Antibody Fv mutants against a Tessaracoccus glyoxalase

The target is glyoxalase from Tessaracoccus: MRIAMVSIHVTEPAHAYRFYTEVLGFETSLALPESDVFVVNAPGQDLGLLLEPSDSALGEEYRSGLRAAGIPVLVMSTDTLFSDIERLRAEGVHFVGDVFRDASGEAINFSDSVGNLIQLHQGAL

The starting Fv, with VH and VL each numbered sequentially: VH: EVQLVESGGGLVQPGGSLRLSCAASGLIASLKGERWVRQAPGKGLEWVSLIKRSGSQYYADSVKGRFIISRHNSKNILYLQMNSLRAEDTAVYFCARFSIRAEEEVWGQGTAVTVSA VL: DIQLTQSPSFLSASVGDRVTITCRASQGIGLFVAWYQQKPGRAPKLLIYAAVLLASGVPSRFSGSGSGTVFTLTISSLQPEDFATYYCQQAYVVPFTFGQGTKLEIK

Here is the predicted structure of the unmutated complex.
Amino acid sequence: MRIAMVSIHVTEPAHAYRFYTEVLGFETSLALPESDVFVVNAPGQDLGLLLEPSDSALGEEYRSGLRAAGIPVLVMSTDTLFSDIERLRAEGVHFVGDVFRDASGEAINFSDSVGNLIQLHQGAL
Amino acid sequence: EVQLVESGGGLVQPGGSLRLSCAASGLIASLKGERWVRQAPGKGLEWVSLIKRSGSQYYADSVKGRFIISRHNSKNILYLQMNSLRAEDTAVYFCARFSIRAEEEVWGQGTAVTVSA
Amino acid sequence: DIQLTQSPSFLSASVGDRVTITCRASQGIGLFVAWYQQKPGRAPKLLIYAAVLLASGVPSRFSGSGSGTVFTLTISSLQPEDFATYYCQQAYVVPFTFGQGTKLEIK
């Protein structure tokens, strides 16, 4: 068995869709603005990311609680961490804190502009 | 399998009111994008109204101020209260929702509204 | 409101033909166009969303293209079950308006 879809809660699904596709370069699996349904996937990855509206008490408490605690809702992998940071900064992405290092490699957090922190991680060589 | 069934249509005089209902059955928890679309006899589709899960309501200009979309969350029924009806409101009214689990739109069969003196 | 104009409004074609229907928006709507098929006495059926993506269960002979203000629906080899009326809908901003429709009939 494999994971076909996971969800994250976002403050504005249509805005999130544009951020994930236009800024992060994700592909569209579903985009139904009338239904507030947006599913994206990283290029070459057969895993749907559902951008769920955080408009219920439970969803909003979860999203805002993670954000307030500084906990990334996702970890994304890259082989080109520093060039990605440079590109994303040039596109106006807000990075939170500095690059940090541990035994697993190097990482930095950024805001997805729709209420979440995302961690970008490059593994050790 | 999700099914949508509209009801509440009928014959009404200009200035009158009707309330349409759209009941859902089957796997309900994954339904999104609750809305009404109408089609006058021999004419094309016209978007009428949408309600989001947040409760935000949206209307076509032709019905704004006269129609009220609402829903009963525990019964999973979508409503369209139609007031101050006019001859141009004569149409078949469809409800539609999207099922994330089935990855498809679900439409009702439509309910006919006739506004005539 | 965003107006959508379809062309042609009426099309006569034979089984096996390739047909193309155009939808023109009164302002830019990115990729946010849906295409619907409707047979008489039935509810509409979603064919294409986000201008190019095929809805679940729709045959691969259907395809969509375009961006901005001009969009097309193409049926690569017309089948008997494809004779219907086709609508585009913009899904960019409320109200989510429909085109006037294109009736596709057998020649």
């Amino acid at each position: 068995m494999r994971i076909a879809m996971v969800s994250i809660h976002v403050t504005e699904p249509a805005h999130a869709y544009r951020f994930y596709t236009e800024v992060l370069g994700f592909e569209t699996s579903l985009a139904l603005p009338e239904s507030d349904v947006f599913v994206v996937n990283a290029p070459g990855q057969d895993l749907g990311l559902l951008l769920e509206p955080s408009d219920s008490a439970l969803g909003e408490e979860y999203r805002s609680g993670l954000r307030a605690a500084g906990i990334p809702v996702l970890v994304m992998s890259t082989d080109t961490l520093f060039s990605d940071i440079e590109r994303l900064r040039a596109e106006g992405v807000h990075f939170v804190g500095d690059v940090f290092r541990d035994a697993s490699g190097e990482a930095i957090n950024f805001s997805d502009s729709v209420g979440n922190l995302i961690q970008l991680h490059q593994g050790a060589l | 399998e999700v099914q949508l069934v509209e009801s509440g249509g009928g014959l009404v005089q200009p200035g009158g009111s009707l309330r349409l209902s759209c009941a859902a059955s089957g796997l309900i928890a994954s339904l999104k994008g609750e809305r009404w679309v109408r089609q006058a006899p021999g004419k094309g589709l016209e978007w009428v109204s949408l309600i989001k899960r947040s409760g935000s309501q949206y209307y076509a200009d032709s019905v704004k101020g006269r129609f009220i979309i609402s829903r009963h969350n525990s019964k999973n029924i979508l409503y369209l209260q139609m007031n101050s009806l006019r001859a141009e409101d004569t149409a078949v009214y469809f409800c539609a929702r999207f099922s994330i689990r089935a990855e498809e739109e679900v439409w009702g069969q439509g309910t006919a509204v006739t506004v005539s003196a | 409101d965003i107006q959508l104009t379809q062309s042609p409004s009426f099309l006569s074609a034979s089984v096996g033909d390739r047909v193309t229907i155009t939808c023109r928006a009164s302002q830019g709507i990115g990729l946010f166009v849906a295409w619907y098929q409707q047979k008489p006495g039935r509810a509409p059926k979603l064919l294409i969303y986000a201008a190019v993506l095929l809805a679940s269960g729709v045959p691969s002979r259907f395809s969509g293209s375009g961006s901005g203000t001009v969009f097309t629906l193409t049926i690569s080899s017309l089948q008997p079950e494809d004779f219907a009326t086709y609508y585009c809908q913009q899904a960019y901003v409320v109200p989510f308006t429909f085109g006037q429709g294109t009736k596709l009939e057998i020649k």

Every structure and binding outcome here is computed, and nothing has been measured.

Problem. The starting design is the first parent sequence. It has no reliable pose, so VL Phe96 in CDR-L3 has no assignable contacts. Can the VL Phe96→Arg mutant out-bind it in prediction?

Solution. No, it falls short. Its pose is also uncertain, leaving no contacts to explain the loss.

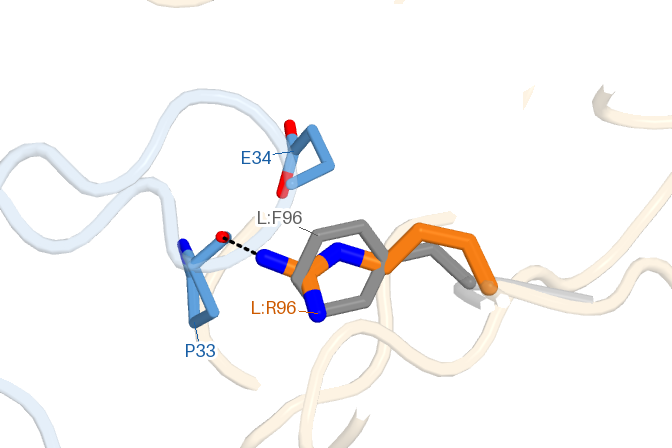
VL Phe96→Arg near target Pro33 and Glu34, with the old binder laid onto the new pose, the old side chain gray, the new one orange and target residues blue. Dashes in these pictures mark polar contacts in a single prediction; some don't hold up in repeat predictions, and the text doesn't count them.

Problem. VH Arg53 in CDR-H2 likewise has no dependable contacts. Is the VH Arg53→Met mutant predicted to bind less or more avidly than the parent sequence?

Solution. About equally avidly. Removing the charge leaves the pose unsettled, and the replacement is not kept.

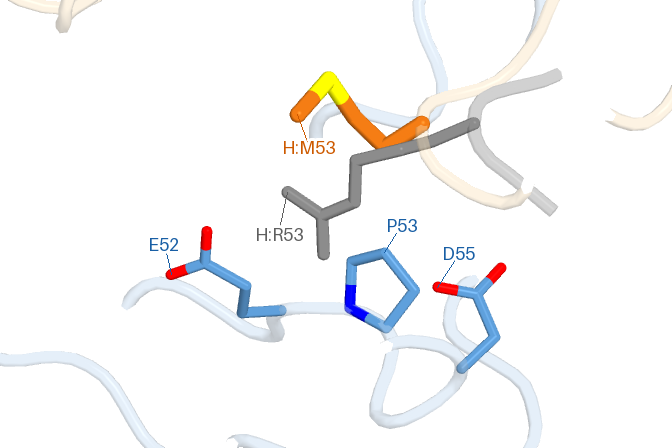
VH Arg53→Met near target Glu52, Pro53 and Asp55.

Problem. The partners of framework residue VL Tyr49 are also undetermined. True or false: VL Tyr49→Trp would cost some predicted binding.

Solution. True, binding is lost. The larger ring brings no trustworthy pose, so the cause is unclear.

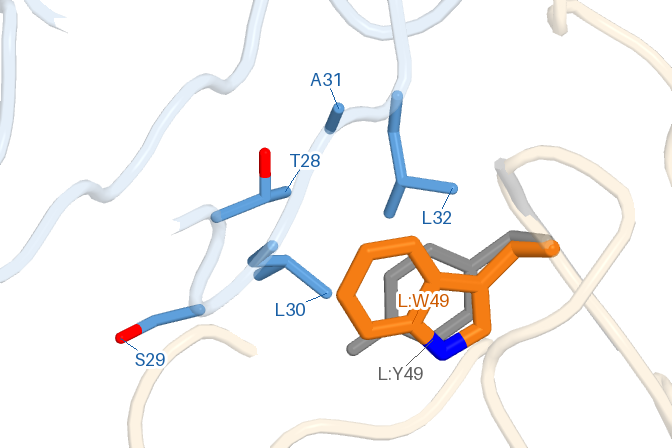
VL Tyr49→Trp beside target Thr28 through Leu32.

Problem. VH Glu103 lies in CDR-H3, with no established contacts. Does VH Glu103→Arg render the binder less effective in prediction?

Solution. No, more effective, and this mutant becomes the parent sequence. A credible pose appears, with VH Arg103 hydrogen-bonding to target Ser29, including its backbone, and resting against Leu30. Arginine's reach and hydrogen-bond donors probably suit this strand, since glutamate cannot donate to a backbone carbonyl.

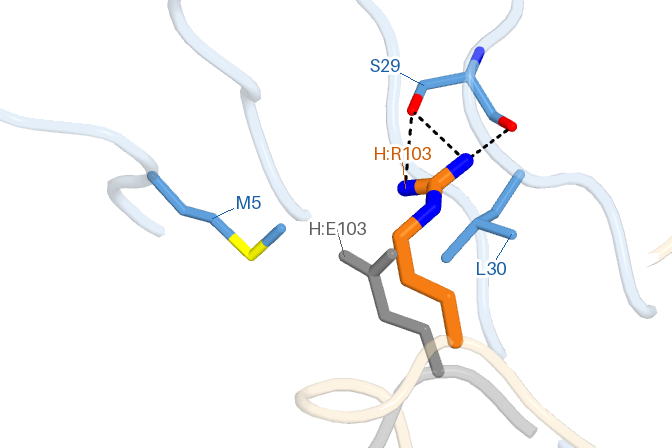
VH Glu103→Arg with target Met5, Ser29 and Leu30.

Problem. VH Gly33 in CDR-H1 grazes target Glu34 and Ser35. Can VH Gly33→Ala improve on the parent sequence's predicted binding?

Solution. No, it falls far short, and the pose becomes unreliable. There may be no room for a methyl group, or the loop may need a backbone shape that favors glycine.

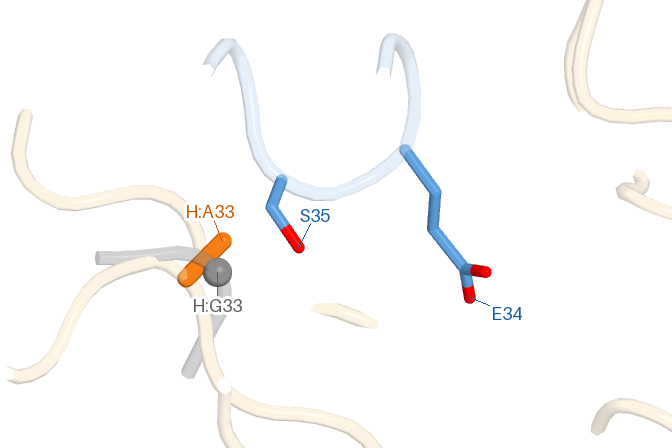
VH Gly33→Ala beside target Glu34 and Ser35.

Problem. VL Ala50 in CDR-L2 makes only faint contact with target Ala31. Should we expect the VL Ala50→Thr mutant to bind less or more avidly?

Solution. Much less avidly. No dependable pose survives. A hydroxyl may be unwelcome beside the target's nonpolar alanine, though no contacts confirm this.

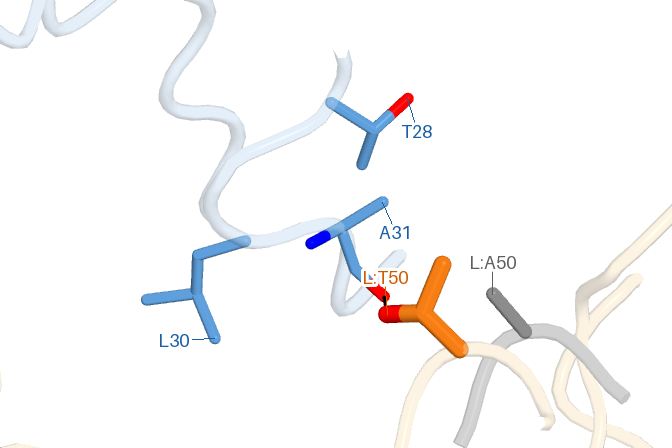
VL Ala50→Thr near target Thr28, Leu30 and Ala31.

Problem. VH Phe98 in CDR-H3 lies against target Leu30, Leu32 and Val37. True or false: VH Phe98→Leu would weaken modelled binding.

Solution. True, and the loss is large. The model no longer places the binder with confidence. Leucine is hydrophobic too, but probably cannot cover this patch as the broad ring does.

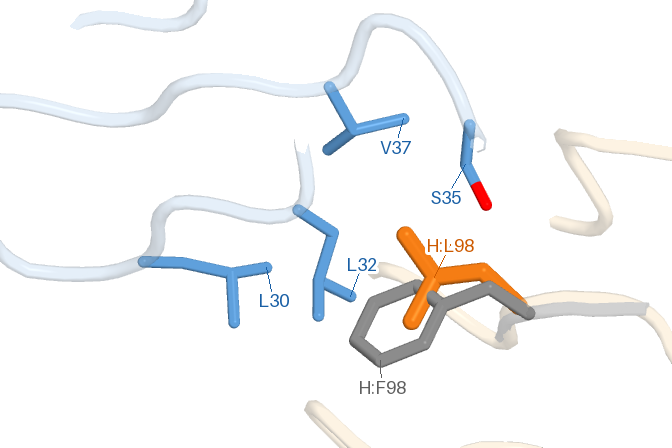
VH Phe98→Leu with target Leu30, Leu32, Ser35 and Val37.

Problem. VL Ala91 in CDR-L3 touches target Pro33. Does VL Ala91→Gln make for a less effective binder in the model?

Solution. No, a far more effective one, which becomes the parent sequence. VL Gln91 packs against both Pro33 and Glu34 of the target, and VH Leu50 now meets Glu34 too. The longer, polar side chain seems to fill space around this helical turn while suiting its acidic residue.

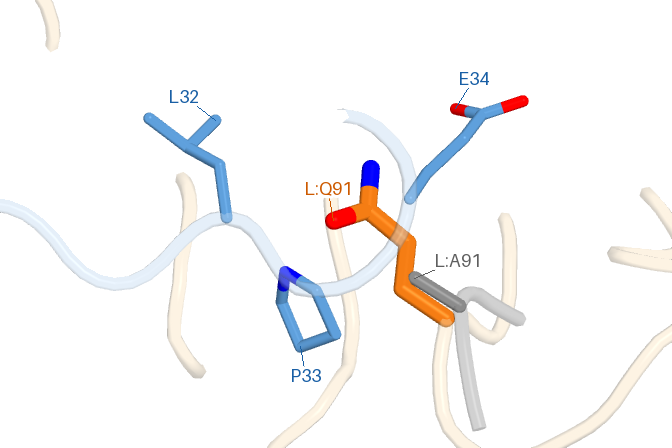
VL Ala91→Gln with target Leu32, Pro33 and Glu34.

Problem. VH Lys32 in CDR-H1 runs along target Ser35 and Val37 and forms a salt bridge with Glu52. Is the VH Lys32→Leu mutant predicted to out-bind the parent sequence?

Solution. No, it falls well short. Leucine keeps only the Val37 contact. VL Gln91 gains a hydrogen bond to the backbone of target Glu34, but VH Leu50 loses touch with that residue. The missing salt bridge is the likeliest cause of the drop.

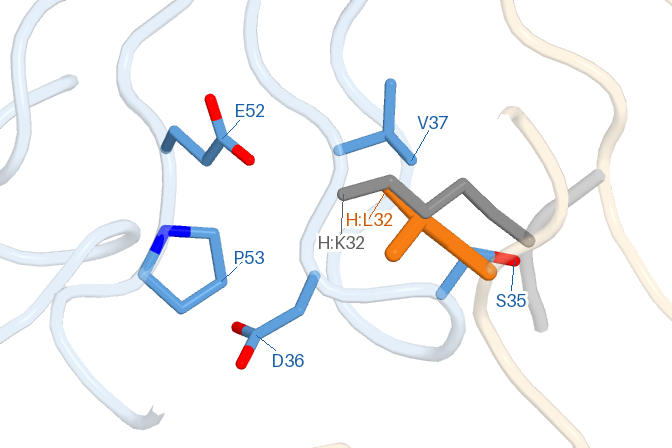
VH Lys32→Leu with target Ser35, Val37 and Glu52.

Problem. VL Phe96 now sits against target Glu34. Does the model have the VL Phe96→Met mutant binding less or more avidly?

Solution. Far less avidly, and the pose is no longer credible. A rigid ring may support the site around Glu34 in a way that a flexible chain cannot, consistent with the earlier arginine result.

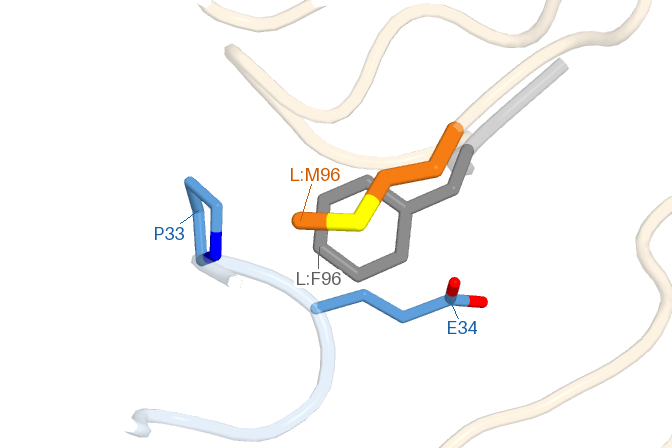
VL Phe96→Met near target Pro33 and Glu34.

Problem. VL Ala50 still only brushes target Ala31. True or false: VL Ala50→Ile would cost some computed binding.

Solution. False; binding is roughly retained, and the parent sequence stays. Isoleucine packs against target Ala31 and Pro33, VL Phe32 reaches target Ala14, and VL Gln91 bonds to the Glu34 backbone. However, VH Lys32 leaves target Ser35, and VL Tyr49 loses a hydrogen bond to the Ser29 backbone. The gains and losses appear to cancel.

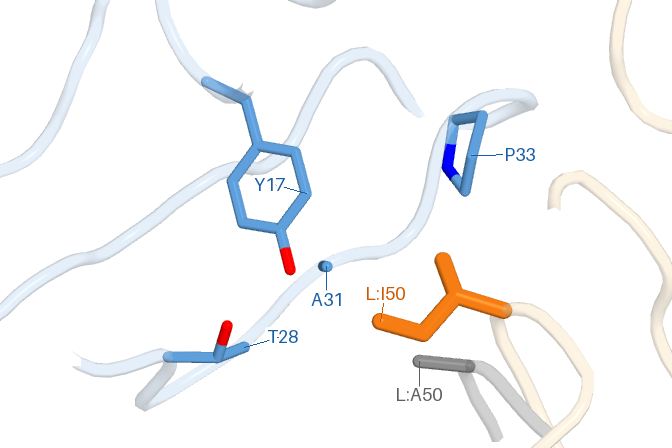
VL Ala50→Ile with target Tyr17, Thr28, Ala31 and Pro33.

Problem. VH Lys32 contacts target Ser35, Val37 and Glu52, while VL Phe32 in CDR-L1 lies against target Tyr17 and Pro33. Is VH Lys32→Arg + VL Phe32→Trp expected to render the binder less effective?

Solution. No, more effective, and both replacements enter the parent sequence. Arginine preserves lysine's contacts, including the salt bridge. Tryptophan keeps phenylalanine's and adds target Ala31 and Phe38, while VL Gln91 gains a hydrogen bond to Glu34. Wider aromatic coverage with the charge retained could explain the gain, but neither replacement is tested alone.

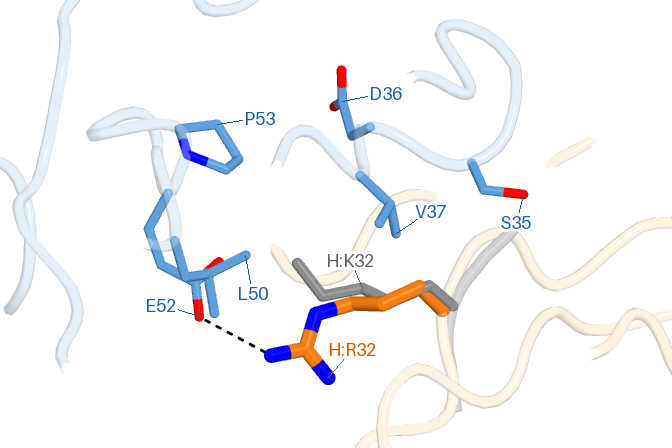
VH Lys32→Arg with target Ser35, Val37, Leu50 and Glu52.

Problem. VL Gly30 in CDR-L1 has no persistent contact with the target. Can the VL Gly30→Tyr mutant beat the parent sequence in predicted binding?

Solution. Yes, it can, and it is carried forward. Tyrosine lies against target Arg18 and hydrogen-bonds to Glu22. A ring tipped with a hydroxyl seems well suited to extending the interface onto these charged helical residues.

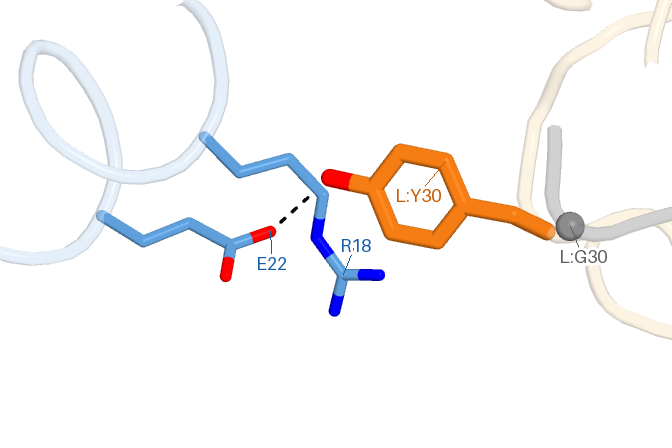
VL Gly30→Tyr with target Arg18 and Glu22.

Problem. VL Ala50 remains in light contact with target Ala31. Is the VL Ala50→Val mutant expected to bind less or more avidly?

Solution. Less avidly. Valine packs against target Ala31, but VL Trp32 loses its own contact there, so the two may compete for space. Size alone cannot explain this position, since the larger isoleucine ties in an earlier parent sequence, perhaps compensated by reaching Pro33.

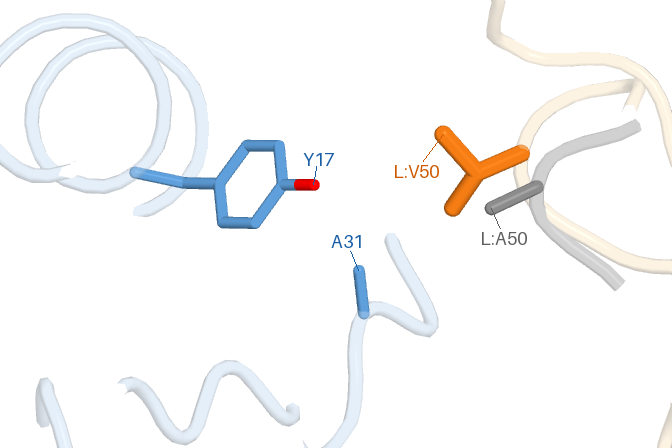
VL Ala50→Val with target Tyr17 and Ala31.

Problem. VH Lys52 in CDR-H2 forms a salt bridge with target Asp36. VL Gln91 packs against target Pro33 and Glu34 and hydrogen-bonds to the latter. True or false: VH Lys52→Gln + VL Gln91→His would reduce predicted binding.

Solution. True, binding is lost, and neither replacement is kept. Histidine reproduces the contacts of VL Gln91, while VH Gln52 trades the salt bridge for a hydrogen bond to the target Glu34 backbone. The lost charge pair is a plausible cause, though the two effects cannot be separated.

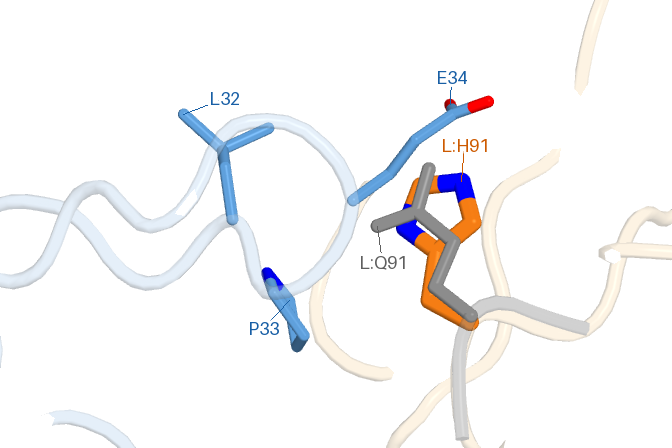
VL Gln91→His with target Leu32, Pro33 and Glu34.

Problem. VL Phe96 continues to rest against target Glu34. Does VL Phe96→Leu leave the binder less effective in prediction?

Solution. Yes, less effective. Leucine still touches target Glu34, but VH Leu50 no longer does. With arginine and methionine also faring worse, the aromatic ring may help organize the neighboring side chains.

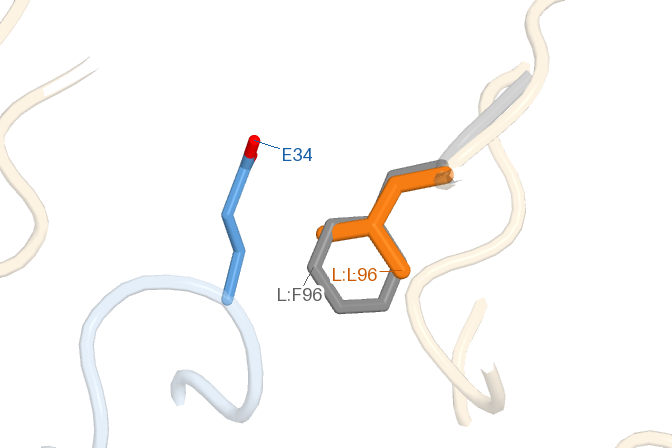
VL Phe96→Leu beside target Glu34.

The best design overall carries VH Lys32→Arg + VH Glu103→Arg + VL Gly30→Tyr + VL Phe32→Trp + VL Ala91→Gln. It has a confidently modelled interface and is predicted to bind far better than the start.

Its sequence is: VH: EVQLVESGGGLVQPGGSLRLSCAASGLIASLRGERWVRQAPGKGLEWVSLIKRSGSQYYADSVKGRFIISRHNSKNILYLQMNSLRAEDTAVYFCARFSIRAREEVWGQGTAVTVSA VL: DIQLTQSPSFLSASVGDRVTITCRASQGIYLWVAWYQQKPGRAPKLLIYAAVLLASGVPSRFSGSGSGTVFTLTISSLQPEDFATYYCQQQYVVPFTFGQGTKLEIK

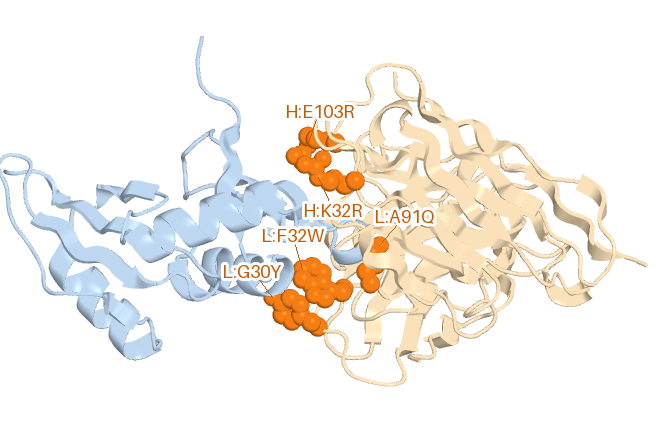
The whole final complex, with the target pale blue, the binder pale orange and side chains that differ from the start as orange spheres.

On the target's nonpolar surface, the predictions favor large hydrophobic side chains. VH Phe98 covers target Leu30, Leu32 and Val37, and VH Ile100 meets Met5, Val37 and Leu50. VL Tyr49 lies along target Leu30 through Leu32, and VL Trp32 spans Tyr17, Ala31, Pro33 and Phe38. At the margins, the favored residues combine packing with hydrogen bonds: VH Arg103 at target Ser29 and Leu30, and VL Tyr30 at target Arg18 and Glu22.

For the target's acidic residues, the predictions favor positive charges and hydrogen-bond donors. Target Glu34 is surrounded by a salt bridge from VH Arg35, hydrogen bonds from VH Trp47, VL Gln89 and VL Gln91, and packing from VH Leu50 and VL Phe96. Target Glu52 pairs with VH Arg32 and VH Arg53, Asp36 pairs with VH Lys52, and Asp55 hydrogen-bonds to VH Ser54.

The predictions argue against giving up the rings of VH Phe98 and VL Phe96, removing the charge at VH position 32 or, less certainly, at VH position 52, and enlarging VH Gly33 or VL Tyr49. At VL position 50, none of the larger side chains tried improves on alanine in predicted binding.